# Tuning a minibinder against ribosome-binding factor A

The binder covers a surface of ribosome-binding factor A from Solirubrobacterales that runs from an early helix, across a loop and the adjoining strands, to a helix near the C-terminus. The binder itself has 64 residues and three helices. All structures here are computer models, and the effects on binding are predicted from those models rather than measured.

Target sequence: MRRVDEAVREVLSDALTGGLKDPRIGFVTVTQVQTSPDLRHAKVFVSVLGDETVRSQTIEGLRSAHGYLQRRVSAQLRIKNTPQLDFFHDDTLDRVERLNALMQDPPEPAA

Starting binder: MSEKEALAFIKEILAYMKIHGQSNRTPAEIIARRARRRGMSVSELRRLSQDYALEIIEIVRAEQ

In silico complex, binder last:
């Protein structure tokens, strides 16, 4: 089922580049999608650049756009059932020691 | 794209958001201003940000 997960992720990623007009949506990246076996639910993990305020605003904007995002998924995947989307924060970038060092020091190669 | 380029981009964006997050501008307005200064569309900047963020996240996940 990774093909369905990636297909949903790509549809959502494309929608987020220019399809939403909500001013609360910051730099958001869909990092992972986990669809249920019956395709009725999808957990959508997102990374947001910025502080907690920007993150909270972005997630609120995504939830407000839920109907539009669902329709994009069903149209692109050509499926009868449209998964219910639940949005969750992905904190991978927040915990990256390399990113923390970059914020304080000049960038260095990861080699 | 390289890990170095991705980290540099993310660092630049985070610094930009920190400076402008103290204003009353919305996240979308902040992005639009940055896109104008970089000479690109908002869609192009959002896509670039997605690509770079995913690059870093994939590297971190592969190291675990």
């Amino acid at each position: 089922m990774r093909r369905v997960d990636e297909a949903v992720r790509e549809v959502l990623s494309d929608a987020l580049t220019g399809g939403l007009k909500d001013p609360r949506i910051g730099f958001v990246t869909v990092t992972q999608v986990q669809t249920s076996p019956d395709l009725r639910h999808a957990k959508v993990f997102v990374s947001v650049l910025g502080d907690e305020t920007v993150r909270s605003q972005t997630i609120e904007g995504l939830r407000s756009a839920h109907g539009y995002l669902q329709r994009r998924v069903s149209a692109q995947l050509r499926i009868k059932n449209t998964p219910q989307l639940d949005f969750f924060h992905d904190d991978t970038l927040d915990r990256v020691e390399r990113l923390n060092a970059l914020m304080q020091d000049p960038p260095e190669p990861a080699a | 794209m390289s890990e170095k380029e991705a980290l540099a981009f993310i660092k630049e964006i985070l610094a930009y958001m920190k400076i402008h997050g103290q204003s009353n501008r919305t996240p979308a307005e902040i992005i639009a201003r940055r896109a104008r200064r970089r000479g690109m569309s908002v869609s192009e900047l959002r896509r670039l940000s997605q690509d770079y963020a995913l690059e870093i996240i994939e590297i971190v996940r592969a190291e675990q």

Every swap is in the binder. Each mutant is built on and compared with the working design, meaning the best one so far, which stays in place unless a mutant beats it.

## Helix 3 and the turn into helix 2

The first mutant combines p.Leu54His and p.Arg61Asn in helix 3. Leu54 rests on the target's strand residues Thr29 and Thr31, and Arg61 forms a salt bridge with its Asp90. With these swaps, the binder is predicted to hold the target far less firmly, and the model finds no reliable placement. Histidine is a more polar cover for the threonine methyl groups, and asparagine has neither arginine's charge nor its reach, so either could be responsible.

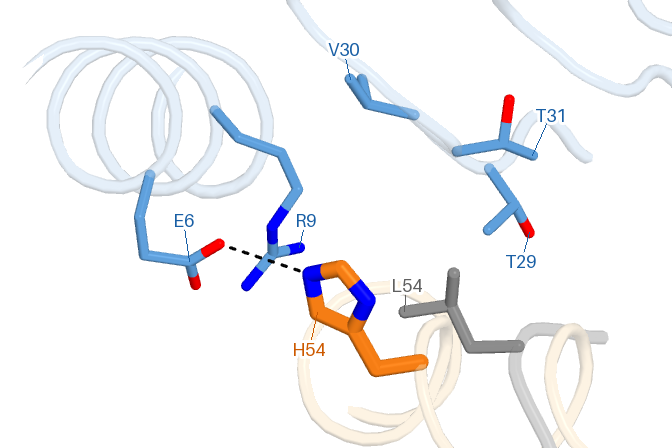
The p.Leu54His site, with the old side chain in gray, the new one in orange, and target residues including Thr29 and Thr31 in blue. Throughout, dashed lines are the polar contacts of just the one model drawn; a bond that most other predictions lack is treated as absent in the text.

Next is p.Pro27Gly, at the start of helix 2, where the proline nestles against the target's Arg24, Val54 and Gln57. Scoring it suggests much poorer binding, with no dependable bound arrangement. Glycine removes the ring's contact surface and frees the backbone, and both effects probably matter.

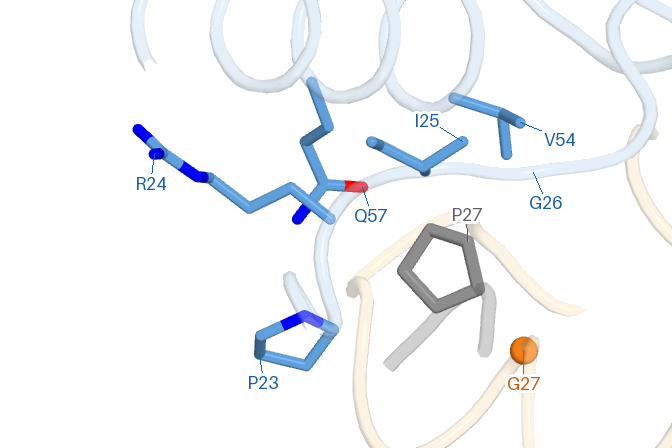
The p.Pro27Gly mutant overlaid on the earlier pose, near target Arg24, Val54 and Gln57.

Back in helix 3, p.Ile57Asn replaces a side chain lying among the target's Thr31, Thr92 and Leu93. This swap is computed to hurt binding badly, leaving the binder's position uncertain. An amide needs hydrogen-bond partners to make up for the water it sheds, and this patch likely offers mostly nonpolar surface.

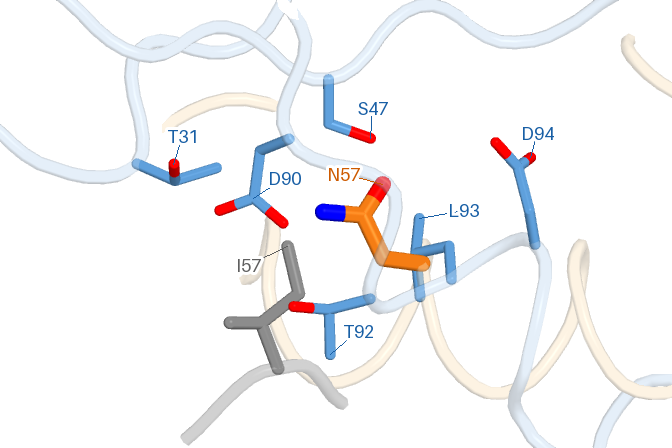
The p.Ile57Asn mutant overlaid on the earlier pose, near target Thr31, Thr92 and Leu93.

The swap p.Thr26Val alters the loop residue just before helix 2, which touches the target's Pro23. The predicted outcome for engagement of the target is a large loss, without a trustworthy model of the complex. Valine is nearly threonine's shape, so that contact hardly explains it. Threonine in such a spot often caps the following helix with its hydroxyl, which valine cannot do.

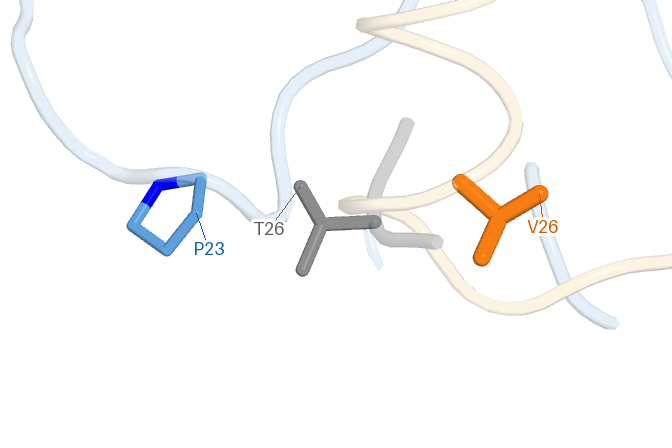
The p.Thr26Val mutant overlaid on the earlier pose, beside target Pro23.

## Around the target's Thr17 and Phe27

Now p.Leu14Ile comes with p.Arg46His. Leu14, in helix 1, meets the target's Leu49, Leu99 and Met103. Arg46, in helix 3, lies along the target's Thr17 and hydrogen-bonds to the backbone of its Ile25 and Gly26. Were the binder to take on both, the expected result would be a severe loss of binding. No convincing pose emerges. Histidine is probably too short for those backbone bonds, though isoleucine's branching may also fit badly.

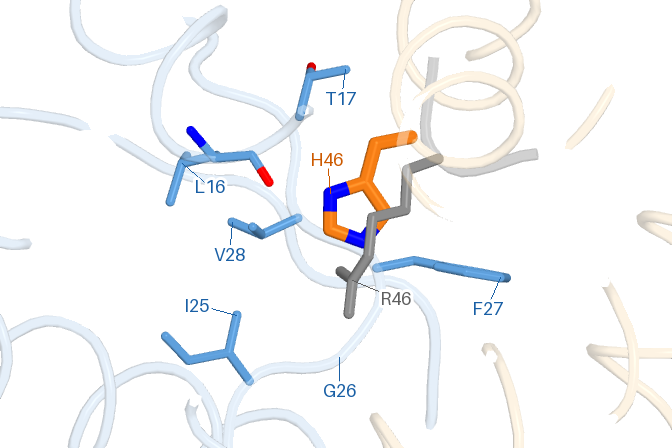
The p.Arg46His site, with target Thr17, Ile25 and Gly26.

Another mutant pairs p.Ile31Ser with p.Ser43Ala. Ile31, in helix 2, covers the target's Gly26 and Phe27, while Ser43, in helix 3, hydrogen-bonds to the backbone of its Thr17. In this variant, predicted recognition of the target is poorer. Ser31 reaches only Phe27, and Ala43 touches Thr17 without the bond. The binder's Gln50 gains a bond to the target's Val28 backbone, but this apparently does not repay the lost nonpolar cover, the lost hydroxyl, or both.

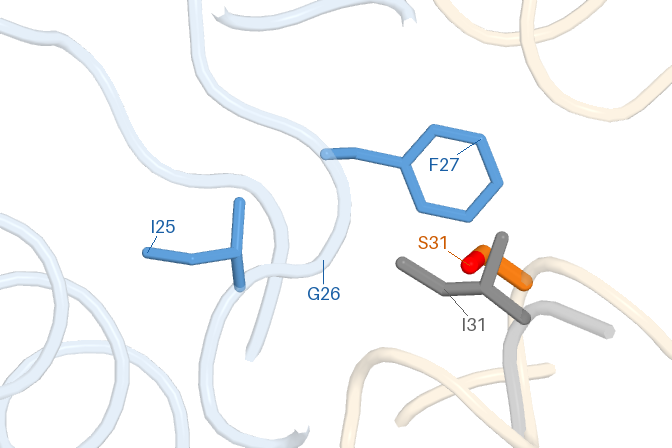
The p.Ile31Ser site, with target Gly26 and Phe27.

Both p.Gln50Tyr and p.Ile59Met fall in helix 3. Gln50 hydrogen-bonds to the target's Ser13 backbone and touches its Thr29, whereas Ile59 has no lasting contact. With this pair, the modelled binder holds the target less firmly.

Tyr50 spreads over the target's Ser13, Thr17, Thr29 and Val30, bonding to the Val30 backbone instead, and Met59 stays clear. The binder's Arg47 gains a bond to Thr17. In helix 1, Ile10 picks up the target's Phe27, but Met17 loses it, and Ile10 and Ile13 both leave the target's Leu49. The bulky ring may shift the whole binder, although its effect is not isolated.

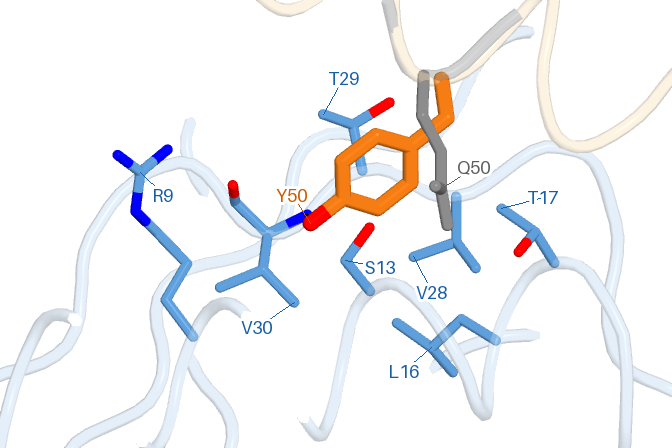
The p.Gln50Tyr site, with target Ser13, Thr17, Thr29 and Val30.

Then p.Pro27Ser is joined by p.Leu45Phe. The proline sits against the target's Arg24, Val54 and Gln57, and Leu45, in helix 3, touches its Phe27. Scoring suggests far poorer binding, and the docking is unreliable. As with glycine, losing proline's rigid ring could be enough, but the larger residue at 45 might also crowd Phe27.

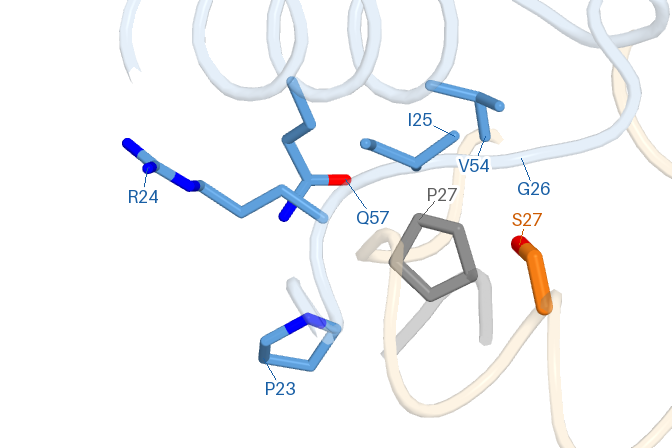
The p.Pro27Ser mutant overlaid on the earlier pose, near target Arg24, Val54 and Gln57.

The pair p.Ile31Lys and p.Arg46Phe replaces the cover over the target's Gly26 and Phe27, along with the arginine bonded to its Ile25 and Gly26 backbone. Together they are predicted to hurt binding heavily, and the binder has no well-defined position. Lysine brings charge to a nonpolar contact, and phenylalanine's ring cannot donate the hydrogen bonds. Either is a plausible cause.

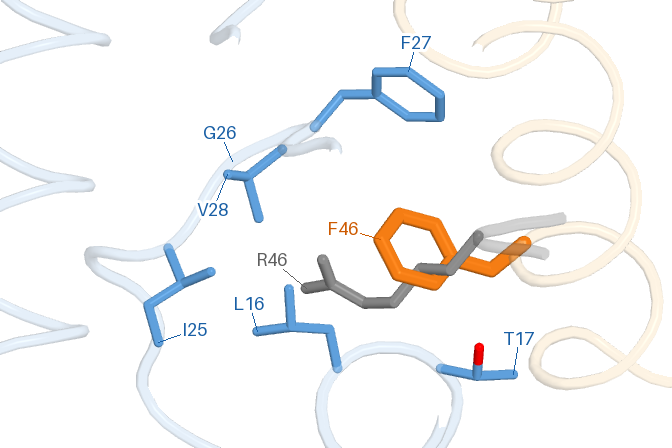
The p.Arg46Phe site, with target Thr17, Ile25, Gly26 and Phe27.

In the next mutant, p.Lys11Ser accompanies p.Pro27Phe. Lys11, in helix 1, bonds to the backbone of the target's Leu102 and Asp105 and leans on Leu102 and Met103. Pro27 has its contacts with the target's Arg24, Val54 and Gln57. The computed outcome is a large loss of engagement, with no credible complex. Small, polar and aromatic replacements for Pro27 have now all fared badly, which points to the proline, although serine at 11 may contribute.

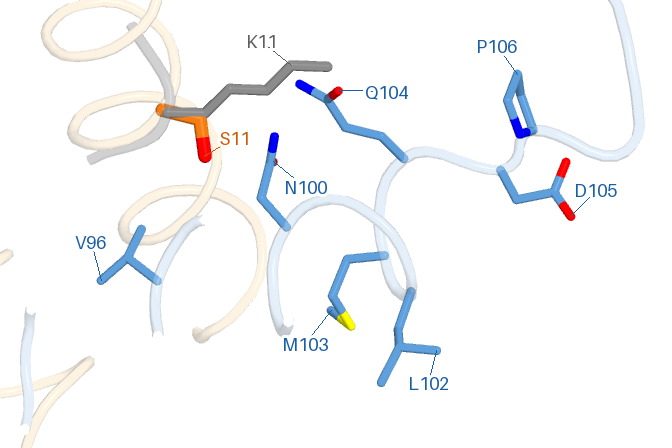
The p.Lys11Ser site, with target Leu102, Met103 and Asp105.

## The faces of helices 1 and 3

The swaps p.Ile13Asn and p.Ser49Asp approach the target's Phe27 from different helices. Ile13 touches that ring and the target's Leu49, and the binder's Ser49 touches the ring too. Were the binder to adopt both, the predicted result would be an improvement in binding, so this becomes the working design.

Asn13 and Asp49 both still meet Phe27. Position 13 lets go of the target's Leu49, and the binder's Ile57 loses the target's Thr31. These contacts do not explain the gain, and neither swap can be credited alone.

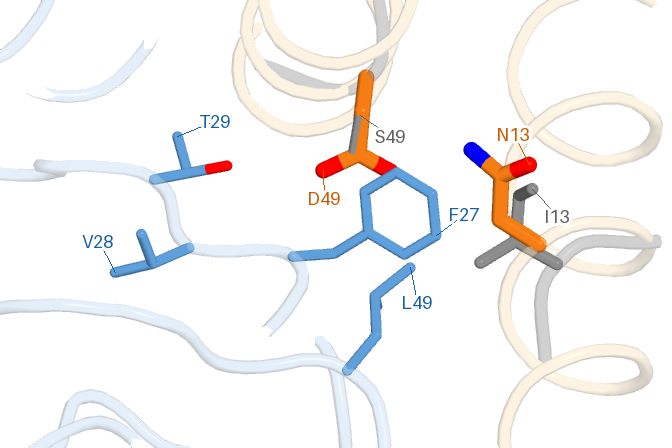
The p.Ser49Asp and p.Ile13Asn sites, with target Phe27, Thr29 and Leu49.

On this new background come p.Arg46Trp and p.Arg61Gln. Arg46 bonds to the target's Ile25 and Gly26 backbone, and Arg61 pairs with its Asp90. Modelled recognition of the target is much poorer in this variant, and its placement is doubtful. Tryptophan probably cannot mimic arginine's flexible reach and multiple donors, while glutamine gives up the salt bridge.

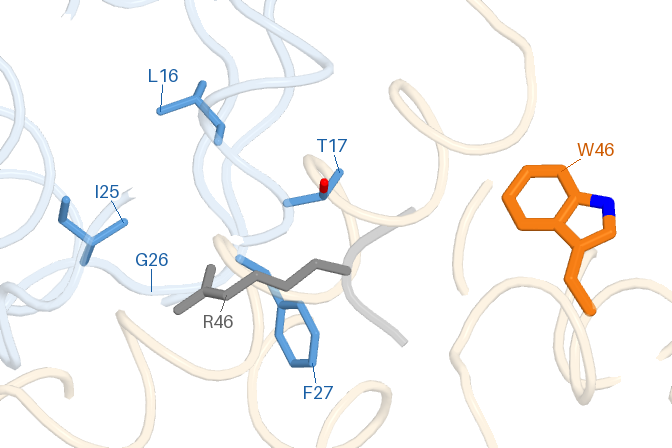
The p.Arg46Trp mutant overlaid on the earlier pose, near target Thr17, Ile25 and Gly26.

Next, p.Leu7Phe is combined with p.Leu45Gln. In the working design, Leu7 of helix 1 makes no consistent contact, while Leu45 rests on the target's Phe27. With these swaps, the binder is expected to hold the target far less firmly. Phe7 reaches the target's Val96 and Asn100, and the binder's Ile10 and Ile57 pick up the target's Leu93 and Thr31, respectively. Gln45, however, falls away from the target. Uncovering Phe27 may outweigh the added contacts, though the phenylalanine could carry its own cost.

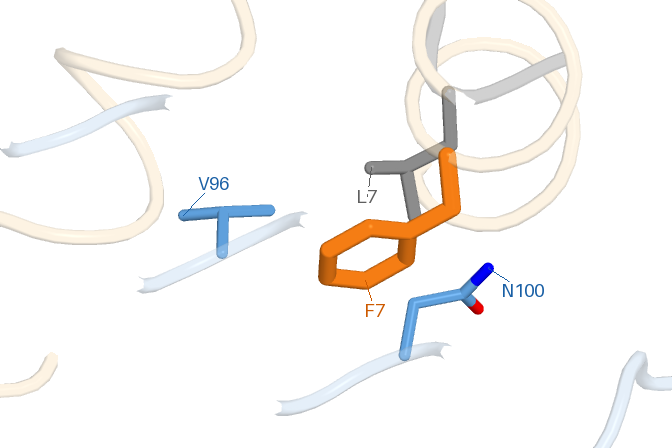
The p.Leu7Phe site, with target Val96 and Asn100.

The single swap p.Lys11Arg changes a helix 1 lysine that by now has no steady partner on the target. Scoring suggests essentially unchanged binding, and the swap is not kept. Arginine finds no partner either, as seems reasonable for an exposed position that keeps its charge.

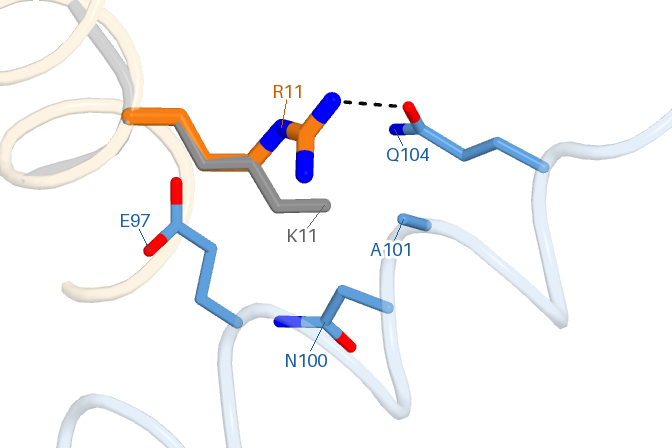
The p.Lys11Arg site, with target Glu97, Asn100 and Gln104.

## The target's strand face and neighbouring loop

Here p.Ile31Leu comes with p.Leu54Arg. Ile31 covers the target's Gly26 and Phe27, and Leu54 covers its Thr29 and Thr31. The pair is predicted to hurt binding greatly. Leu31 only grazes Gly26 and loses Phe27. Arg54 keeps Thr29 but leaves Thr31 and lies against the target's Arg9, putting positive charges together. Both the repulsion and the looser fit at 31 could contribute.

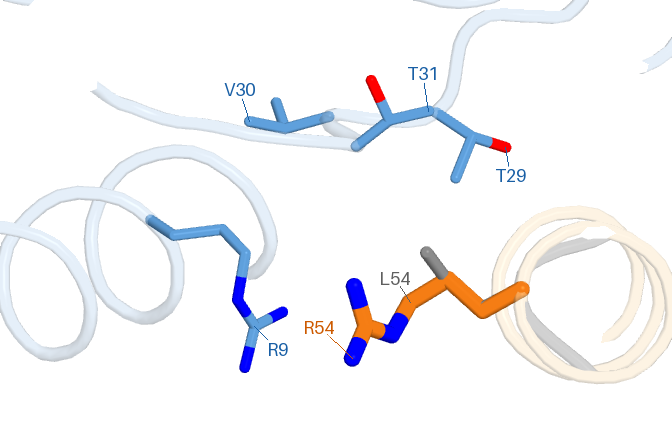
The p.Leu54Arg site, with target Arg9, Thr29 and Thr31.

The swap p.Arg46Phe returns, this time with p.Ala53Met. Arg46 holds the target's Ile25 and Gly26 backbone, and Ala53, in helix 3, sits against its Thr29. The predicted outcome for engagement is a steep loss, with no settled binding mode. The missing backbone bonds are again suspect, and methionine may not fit where alanine's methyl group already meets the strand.

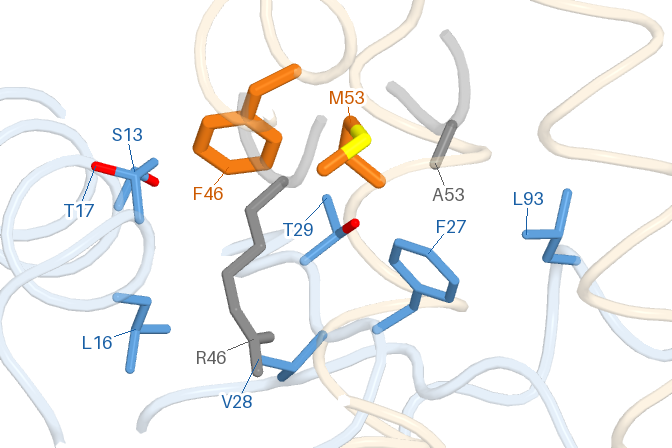
The p.Arg46Phe and p.Ala53Met mutant overlaid on the earlier pose, near target Thr17, Phe27 and Thr29.

With p.Gln50Trp, the residue replaced bonds to the target's Ser13 backbone and fits between Ser13 and Thr29. Were the binder to take this on, the computed result would be a major loss of binding. The model cannot place it with confidence. As the tyrosine mutant hinted, this gap seems to suit a slim amide better than a ring.

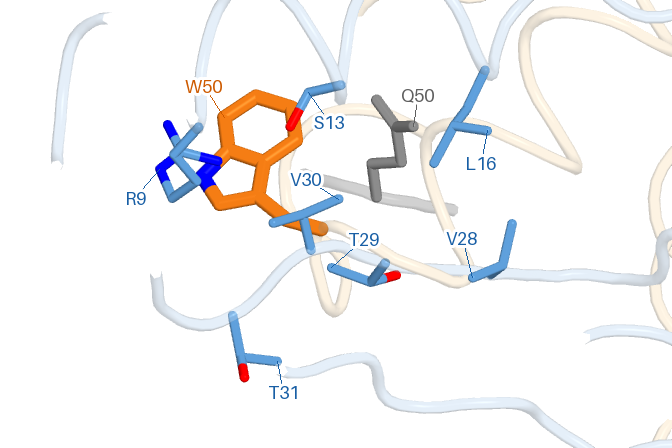
The p.Gln50Trp mutant overlaid on the earlier pose, near target Ser13 and Thr29.

In helix 2, p.Arg34Leu replaces an arginine with no regular target contact. Predicted recognition of the target is better in this variant, and it becomes the working design. Leu34 joins the side chains around the target's Phe27, and extra nonpolar cover for that ring is the likely reason. Elsewhere, the binder's Lys18 gains a salt bridge to the target's Glu97, while Met17 loses the target's Val54.

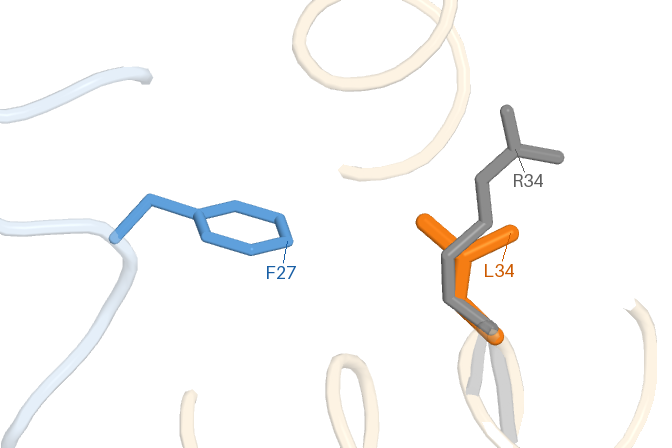
The p.Arg34Leu site, beside target Phe27.

The swap p.Gln50Arg again replaces the glutamine that touches the target's Ser13 and Thr29 and bonds to the Ser13 backbone. With it, the binder is predicted to hold the target less firmly. Arg50 turns toward the target's Thr17 and forms a salt bridge with its Asp14, abandoning the glutamine's contacts. Farther off, the binder gains contact with the target's Leu99 and Met103 but slips from Val96 and Glu97. As with the aromatic swaps, a larger residue seems unable to reproduce glutamine's fit.

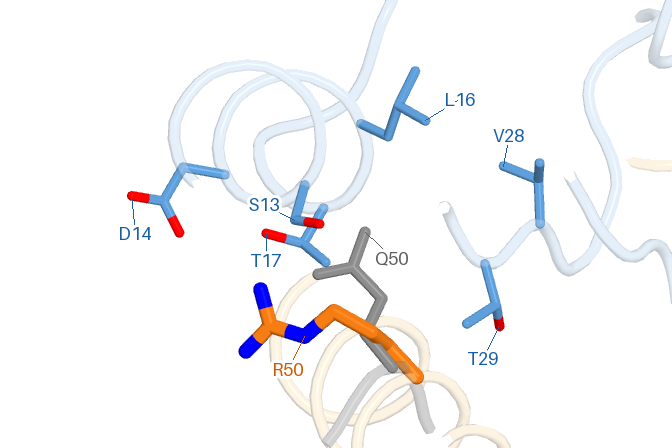
The p.Gln50Arg site, with target Ser13, Asp14, Thr17 and Thr29.

## What this target wants

The best design carries p.Ile13Asn, p.Arg34Leu and p.Ser49Asp. It is predicted to bind better than the starting binder, and its interface is modelled with confidence.

Final binder: MSEKEALAFIKENLAYMKIHGQSNRTPAEIIARLARRRGMSVSELRRLDQDYALEIIEIVRAEQ

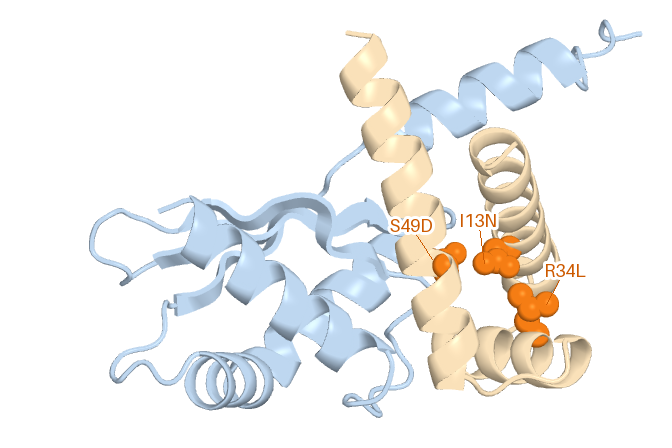
The final complex, with the target in pale blue, the binder in pale orange and the changed side chains as orange spheres.

The predictions favor surrounding the target's Phe27 with aliphatic side chains, namely the binder's Ile31, Leu34 and Leu45, with Met17 alongside. Asn13 and Asp49 are favored as a pair at that same ring. Along helix 3, the models prefer small Ala53 and nonpolar Leu54 over the target's strand threonines, and Ile57 against its Thr92 and Leu93.

The favored polar contacts are the binder's Arg46 to the target's Ile25 and Gly26 backbone, Gln50 to its Ser13 backbone, Ser43 to its Thr17 backbone, and Arg61 to its Asp90. Thr26 and Pro27 appear to shape the binder's turn against the target's loop. Single swaps support keeping Thr26, Pro27, Gln50 and Ile57, and introducing Leu34. The case for the other positions rests on paired swaps or modelled contacts.

The predictions argue against rings at binder position 46, larger residues at 50, polar replacements at 31, 45 or 57, and positive charge near the target's Arg9. An added contact or salt bridge is not favored when it comes at the expense of the existing fit.